# Tuning a minibinder against archaeal Rpo7

The target is the archaeal DNA-directed RNA polymerase subunit Rpo7.

Target sequence: MINFIVHFYLYLYFYPYYRCVIIFKLITIKGKLEIPPFLFDQSKEVSARIILNEDYSGTISREYGFVIAVVDVLNVSTGQIIPGSANTFHEVEFTILAFKPTVSEVVEGEIVEIVDFGAFIRLGPLDGLVHVSQITDDYISYEQVGNRFIGKETGKILEVNDIVRAKVIAVSLGGGRSGKLGLSMRSPYLGKTDWIEDDIENYYEKKKTKEAKEAKEEVIEG

Starting binder: SLFDGKNSDDPELLLKAILKLIKELIEEPQTEKSRETLKNLSRAKKILAKKFHKNPENRKIIEESIDALIIYAEKHEYAEAAIEAVEEVEKILQ

Structure prediction before any mutation:
């Protein structure tokens, strides 16, 4: 039973489609909006979409992450006039497409750059950094000629265009103009796709060998 | 409206939202901001396209559509090919 639970957890953990999708979200926001007079020749829905895209698209916040775009405007209230302002005031409900990575999520991406201190992984609108100390448990050497990392004891190779699975270990999305993402591949069943496949295969070969040994012992006793 | 107002991380709904946005942005006058948005949407589409690997023909259509959209986002050329690529993927999602 314990081995089944651990085995099932490993399969869920390495099932890439479920983990990759977690970092993108559709988020519905309710808020307030002012429409200035130069947009009065448009419907309130069109005006709201213009303003909301200007205010939200490309922004980064702790609450929503990286806002890619406003997808839809669901509701715009009847405008209210407040003395002292030429603008009309509205309540709005709208949906955004956001990129919001969370610490401890396992994500998949492509190596787009390798430098001597680490590798950059493209996850979407933002890249993540895997520092050399977070790539694997092996000693890593940087091979400048091939622009790649090589594990001295394992012979593992990491290079540009490799598809990797990594865990998010640090997220800095608030208070700046750009987000910063820290990643790790140093845990079992993370890293380059080939490494993960080898880990899974080795697990099954070990299990198969144990079962054959137990079956052989049963025949000898009987 | 295409969406029901609930928060979601459903891959199919996310991909539909991405395709809707790409089509709308291609049909609008292009600005530096809209090109950057298209680039981000194309990268998101590439990541989500792996969800649709079950049918090799559908995978090929989705992957080829990514190339057309990247070219359009970077060069503002071949808008008709980019729209056709979006429409081919929309057919797969139905």
């Amino acid at each position: 039973m314990i081995n089944f639970i651990v085995h099932f957890y490993l399969y869920l953990y390495f099932y890439p489609y479920y983990r990759c999708v977690i970092i993108f979200k559709l988020i519905t926001i309710k808020g307030k909006l002012e429409i200035p007079p130069f947009l009065f020749d448009q419907s309130k829905e069109v005006s709201a979409r213009i303003i909301l895209n200007e205010d939200y698209s490309g922004t980064i916040s702790r609450e929503y992450g990286f806002v890619i775009a406003v997808v839809d405007v669901l509701n715009v209230s009847t405008g209210q006039i407040i003395p002292g302002s030429a603008n009309t005031f509205h309540e709005v409900e709208f949906t955004i497409l956001a990129f919001k990575p969370t610490v401890s999520e396992v994500v998949e991406g492509e190596i787009v750059e390798i430098v001597d201190f680490g590798a950059f992984i493209r996850l979407g609108p933002l890249d993540g950094l895997v520092h050399v100390s977070q790539i694997t448990d092996d000693y890593i050497s940087y091979e400048q000629v091939g622009n790649r990392f090589i594990g001295k004891e394992t012979g593992k190779i990491l290079e540009v265009n490799d598809i990797v699975r990594a865990k998010v270990i640090a997220v800095s999305l608030g208070g700046g103009r750009s987000g910063k993402l820290g990643l790790s591949m140093r845990s079992p069943y993370l890293g380059k796709t080939d490494w993960i496949e080898d880990d899974i295969e080795n697990y099954y070969e070990k299990k198969k060998t144990k079962e054959a040994k137990e079956a052989k012992e049963e025949v000898i006793e009987g | 409206s295409l969406f029901d107002g609930k928060n979601s991380d459903d891959p199919e709904l996310l991909l539909k939202a991405i395709l809707k946005l790409i089509k709308e942005l291609i049909e609008e006058p292009q600005t530096e901001k809209s090109r950057e948005t298209l680039k981000n949407l194309s990268r998101a589409k590439k990541i989500l396209a792996k969800k649709f690997h079950k049918n090799p023909e559908n995978r090929k259509i989705i992957e080829e559509s990514i190339d057309a959209l990247i070219i359009y986002a970077e060069k503002h050329e071949y808008a008709e090919a980019a729209i056709e690529a979006v429409e081919e993927v929309e057919k797969i999602l139905q």

All structures and binding effects here come from computation, not experiment.

## Helix 1 and the end of helix 2

The first variant puts K20L and K51Q into the binder, and predicted binding is essentially unchanged. In helix 1, Lys20 hydrogen-bonds to the backbone of target Val71 but sits near the positive target Arg49. Leucine removes both the bond and the repulsion, which may cancel. In helix 2, Gln51 gives up the lysine's packing on target Tyr17 and only grazes a nearby loop. The starting design remains the incumbent.

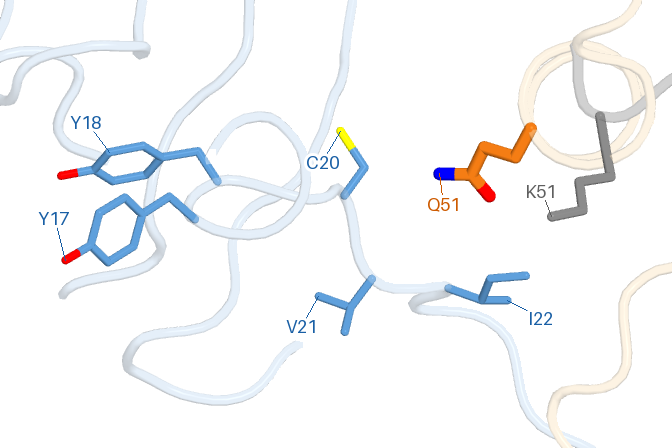
K51Q near target Tyr17, Cys20, Val21 and Ile22, with the old side chain gray, the new one orange and target residues blue. Only one of the repeated predictions is pictured each time, with dashes for its possible hydrogen bonds; a bond that most other predictions lack is treated as absent in the text.

With A17Y and L21F, predicted affinity decreases sharply. Binder Ala17 and Leu21 both rest on target Val71, with Leu21 also touching target Ala69. Two aromatic rings may be too bulky against this strand, but the variant has no reliable pose in which to check that.

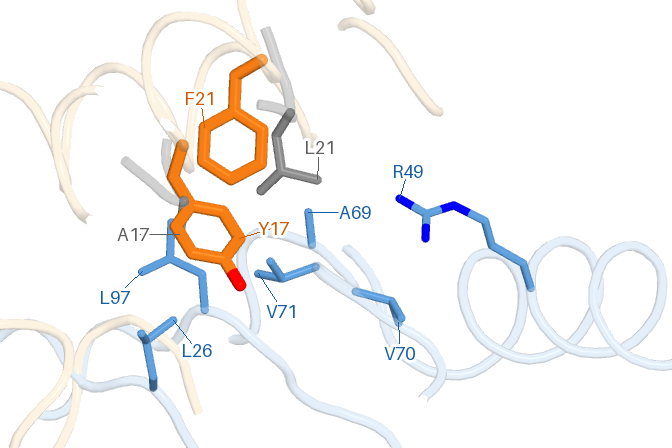
A17Y and L21F laid onto the earlier pose, near target Leu26, Ala69 and Val71.

Pairing K20L with K50R leaves the prediction about level, so neither is kept. Leu20 again finds no lasting partner. Binder Lys50 packs against target Tyr17 and forms a salt bridge with target Glu108, whereas arginine here lies against target Ile163. Contacts seem to be exchanged without net benefit.

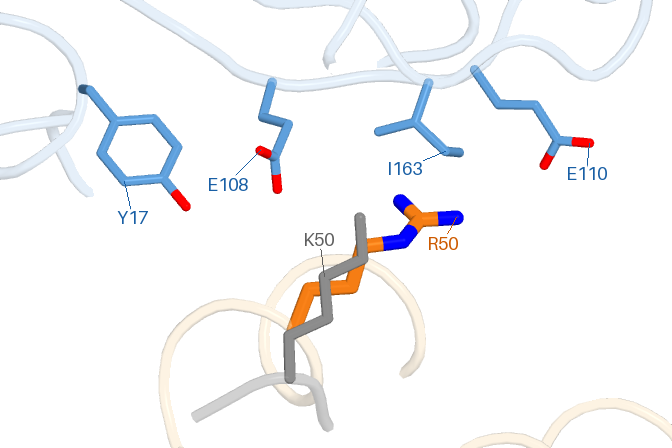
K50R with target Tyr17, Glu108, Glu110 and Ile163.

## The N-terminal loop and the face of helix 2

The N7L and N40V variant comes out far behind in the prediction. In the incumbent, loop residue Asn7 touches target Ile27 and hydrogen-bonds to the backbone of target Thr28, while Asn40 in helix 2 rests on target Pro125. A leucine side chain cannot hydrogen-bond, and β-branched valine is a mediocre helix former. Either could matter, but no dependable pose emerges.

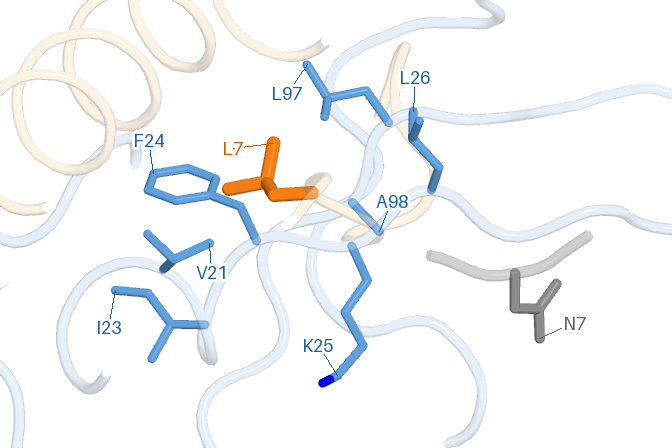
N7L laid onto the earlier pose, with target Phe24, Lys25 and Leu26.

Introducing D9P and R43P greatly reduces predicted binding. Binder Asp9, in the loop, only skims the target, but Arg43 lies against target Arg122 and Gly124. Proline lacks the amide hydrogen a helix needs, so it plausibly distorts helix 2, outweighing any relief from separating two arginines. The variant cannot be placed with confidence.

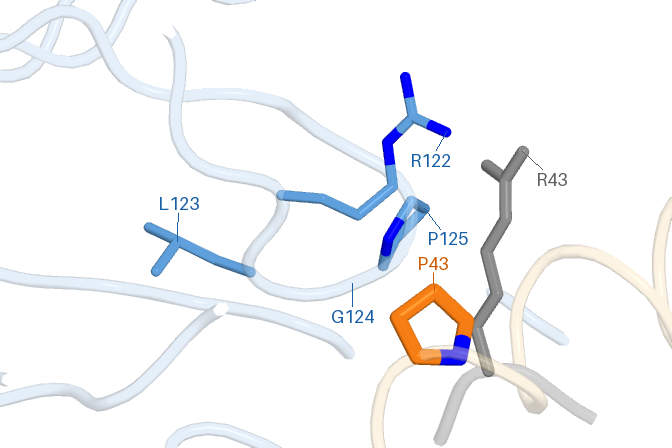
R43P beside target Arg122, Gly124 and Pro125.

L41W with K50Y comes out behind in the prediction. Binder Leu41 sits on target Ile68, whereas the larger tryptophan meets target Leu97 and the whole binder shifts. Tyr50 loses the salt bridge to target Glu108 and holds no steady contact in its place. Both the extra bulk and the lost charge are plausible causes.

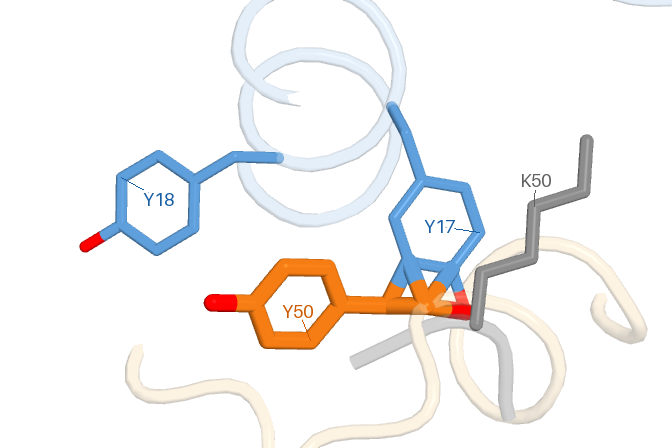
K50Y near target Tyr17 and Tyr18, with the old binder laid onto the new pose.

With N7D and K50R, predicted affinity increases, and this becomes the incumbent. Asp7 keeps the asparagine's contacts with target Ile27 and Thr28. Arg50 now bridges to both Glu108 and Glu110 of the target and rests on its Ile163, although binder Ser1 loses a hydrogen bond to target Asp72. Arginine's broad guanidinium group seems suited to this acidic patch, but K50R brings no gain alongside K20L, so the credit cannot be assigned from these pairs.

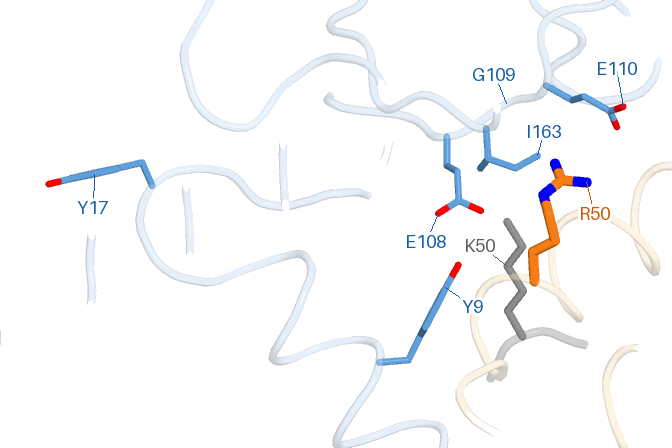
K50R among target Tyr17, Glu108, Glu110 and Ile163.

K6A alone improves predicted binding and is carried forward. Binder Lys6 only brushes target Leu26 and Thr28, and alanine just grazes the latter. The hydrogen bond from binder Ser1 to target Asp72 returns, so the loop may settle better without the lysine. The contacts at position 6 itself explain little.

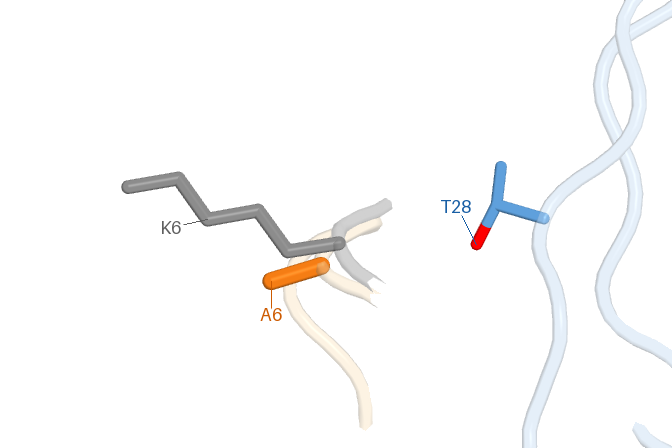
K6A next to target Thr28.

## The hydrophobic patch and its borders

Combining L21F with K46R puts the variant far behind in the prediction. Binder Leu21 fits against target Ala69 and Val71, and Lys46 in helix 2 forms a salt bridge with target Glu110. No trustworthy pose results, as with the earlier Phe21 variant, but this pair cannot show which mutation is responsible.

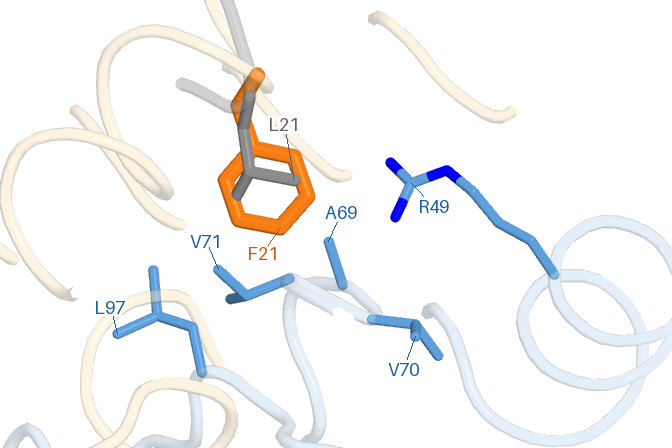
L21F laid onto the earlier pose, near target Ala69, Val71 and Leu97.

L13M and L14I, both in helix 1, strongly reduce predicted binding. Met13 makes fuller contact with target Leu26 than the leucine does. Binder Leu14, however, spans target Phe24, Lys25 and Leu26, and isoleucine loses Lys25. Branching closer to the backbone may suit this spot poorly, though such modest contact changes hardly explain so large a drop.

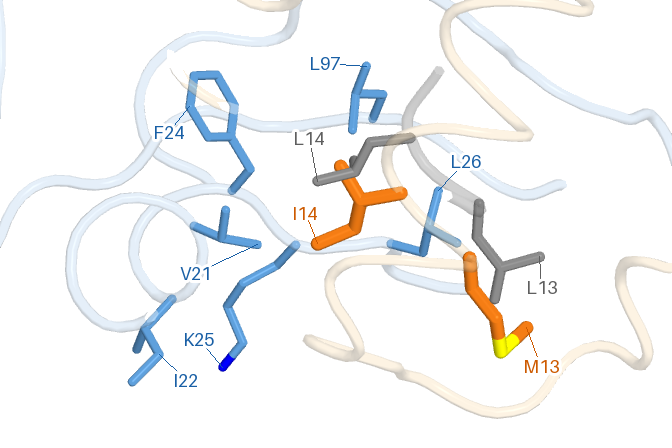
L13M and L14I against target Phe24, Lys25 and Leu26.

For D7T with T37W, predicted affinity decreases steeply. Thr7 touches target Lys25 instead of Ile27 and drops the hydrogen bond to target Thr28, which binder Ala6 picks up through its backbone. In helix 2, Trp37 presses on target Ile68 and Ala69, which threonine only grazes, while binder Ser1, Lys20 and Lys33 all lose hydrogen bonds. The added packing apparently fails to pay for the disturbed polar contacts.

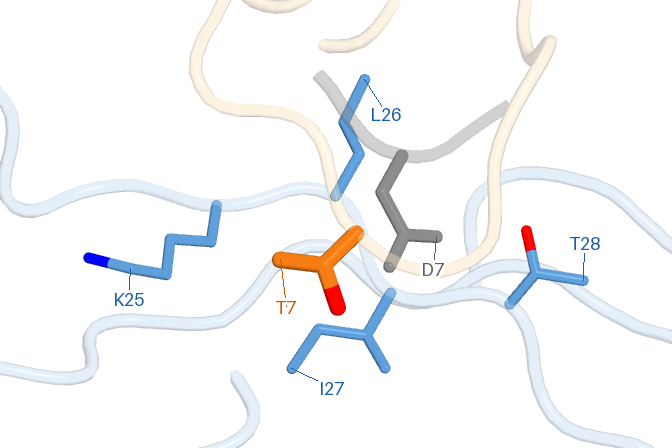
D7T alongside target Lys25, Leu26, Ile27 and Thr28.

On its own, K46R comes out far behind in the prediction. Arginine keeps the charge that binder Lys46 offers target Glu110, yet the complex has no reliable pose. Side-chain size or geometry may matter here, though no contacts are available to show how. This mutation could also account for the result of the L21F and K46R pair, leaving the effect of Phe21 unresolved.

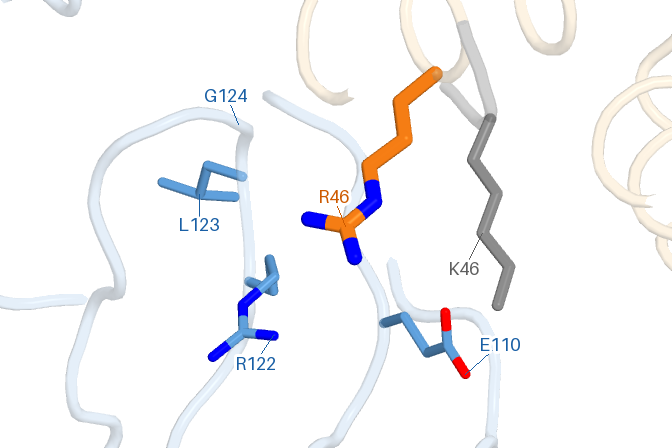
K46R laid onto the earlier pose, near target Glu110 and Arg122.

The single mutation T37K greatly reduces predicted binding. Unlike the lightly touching threonine, Lys37 lies against target Ala69 and hydrogen-bonds to target Asn53. Meanwhile binder Lys33, a helical turn away, loses its bonds to the backbone of target Asn53 and Glu54 and its packing on target Ser57. Like tryptophan, a long side chain at 37 seems to gain contacts at its neighbor's expense.

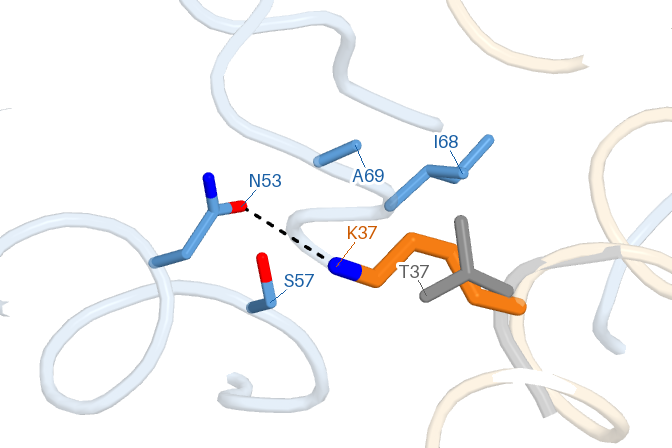
T37K with target Asn53, Ser57, Ile68 and Ala69.

## The rim of the interface

K51Q together with E88K comes out ahead in the prediction and becomes the incumbent. Binder position 51 moves from target Ile22 to Phe24, while position 88, in helix 4, has no steady target contact in either form. Elsewhere, binder Lys20 gains a salt bridge to target Asp72 and binder Thr37 bonds to the backbone of target Ile68, although binder Lys33 loses its salt bridge to target Glu54. K51Q gives no gain in the earlier pairing with K20L, so the distant charge reversal or the changed background may contribute.

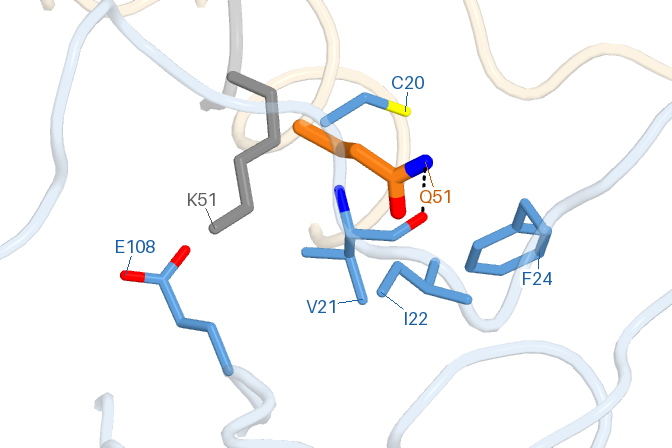
K51Q near target Val21, Ile22 and Phe24.

With K20L and E63K, predicted binding is reduced. Leu20 gives up both the bond to the backbone of target Val71 and the salt bridge to target Asp72. Position 63, in helix 3, has no lasting partner before or after. The pose shifts, and binder Thr37 and Arg43 lose polar contacts. Earlier K20L variants are neutral, so the lysine may matter more now that it pairs with Asp72, or E63K may carry the cost.

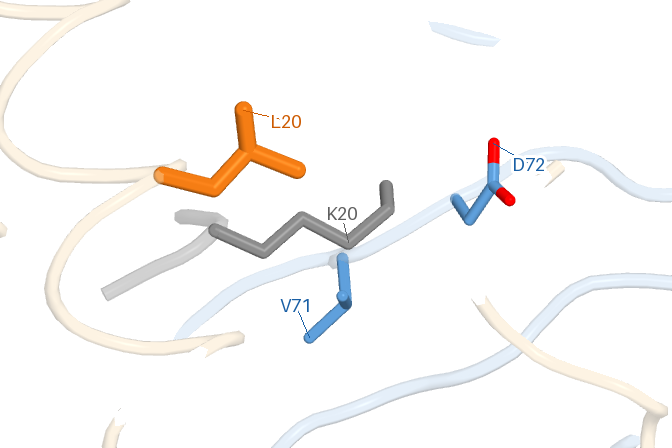
K20L beside target Val71 and Asp72.

R50K restores the starting residue, and predicted affinity decreases sharply. Lys50 still forms a salt bridge with target Glu108 but lacks arginine's packing against that residue and target Ile163. Along helix 2, binder Thr37, Arg43 and Lys46 also lose contacts. This isolates the value of Arg50 in the incumbent and suggests that its shape matters as well as its charge.

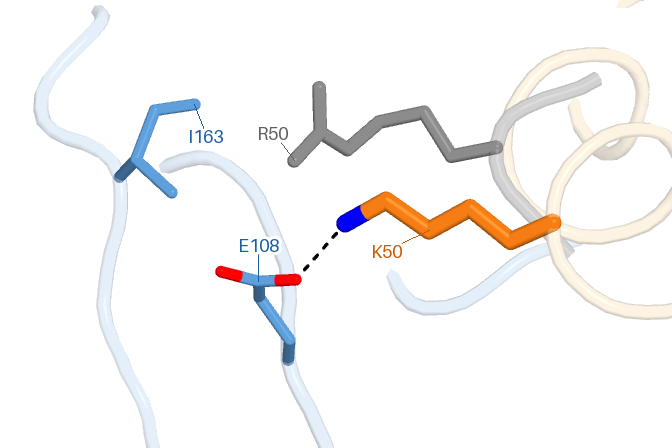
R50K with target Glu108 and Ile163.

The N40R and K54Y variant falls far behind in the prediction. Binder Asn40 nestles against target Phe66 and Pro125, a nonpolar spot that may not accommodate a long, charged arginine. Loop residue Lys54 only brushes target Tyr11. That makes N40R the likelier cause, but it is not isolated, and the pose is too uncertain to interpret.

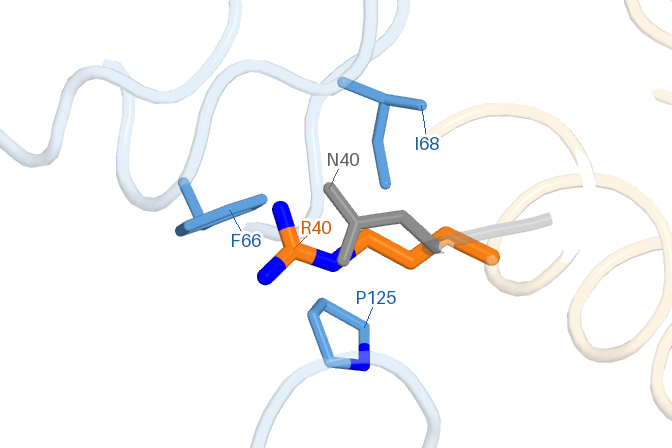
N40R near target Phe66, Ile68 and Pro125.

S8T with E36D leaves predicted binding about the same, and the incumbent stays. Binder Ser8 pairs backbone to backbone with target Leu26, and threonine keeps that bond while adding some packing. Binder Glu36 hardly reaches target Gly58, so the shorter aspartate probably has little to lose.

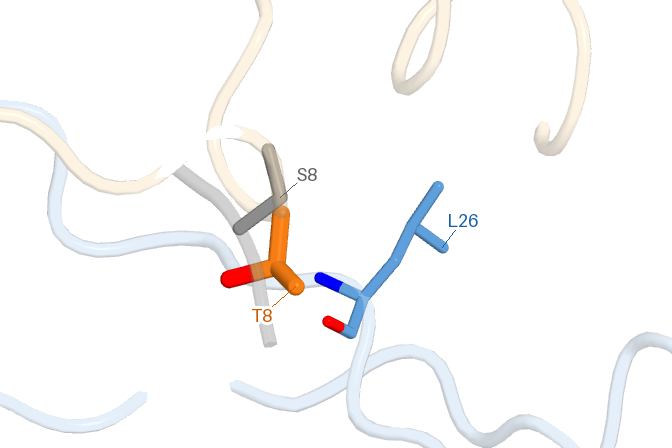
S8T against target Leu26.

## What Rpo7 wants from a binder

The best design carries K6A, N7D, K50R, K51Q and E88K. It comes out far ahead of the start in the prediction, with a confidently modelled interface.

Final binder: SLFDGADSDDPELLLKAILKLIKELIEEPQTEKSRETLKNLSRAKKILARQFHKNPENRKIIEESIDALIIYAEKHEYAEAAIEAVEKVEKILQ

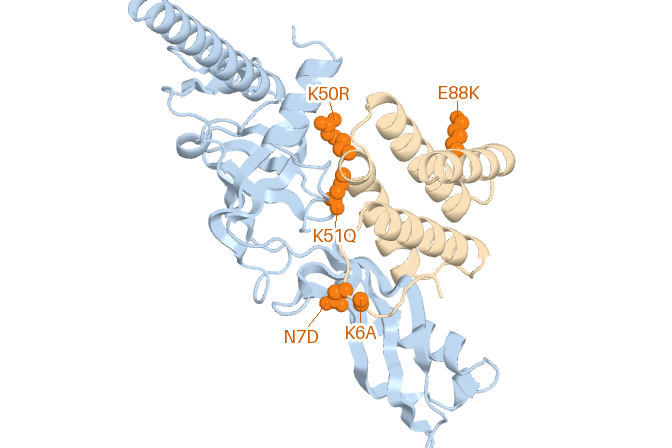
The final complex, with the target pale blue, the binder pale orange and side chains that differ from the start as orange spheres.

The predictions favor compact aliphatic side chains over the target's hydrophobic strands: binder Leu14 and Ala17 on target Leu26, Ile18 on target Leu97, Leu21 on target Ala69 and Val71, and Leu41 on target Ile68. Variants with aromatics at 17, 21 or 41 all fall behind, though each carries a second mutation.

In the binder's N-terminal loop, they favor alanine over lysine at 6, an aspartate or similar residue at 7 bonding to target Thr28, and backbone pairing from serine or threonine at 8 to target Leu26.

Around the rim, they favor specific charge pairs: binder Lys20 with target Asp72, Glu24 and Glu28 with target Arg49, Arg43 with target Asp127, Lys46 with target Glu110, and Arg50 with target Glu108, backed by packing on target Ile163. Lysine and arginine are not interchangeable, since position 46 prefers the first and position 50 the second. The predictions also favor keeping Thr37 and Asn40 small and polar, keeping proline out of helix 2, and avoiding larger side chains whose new contacts displace existing hydrogen bonds.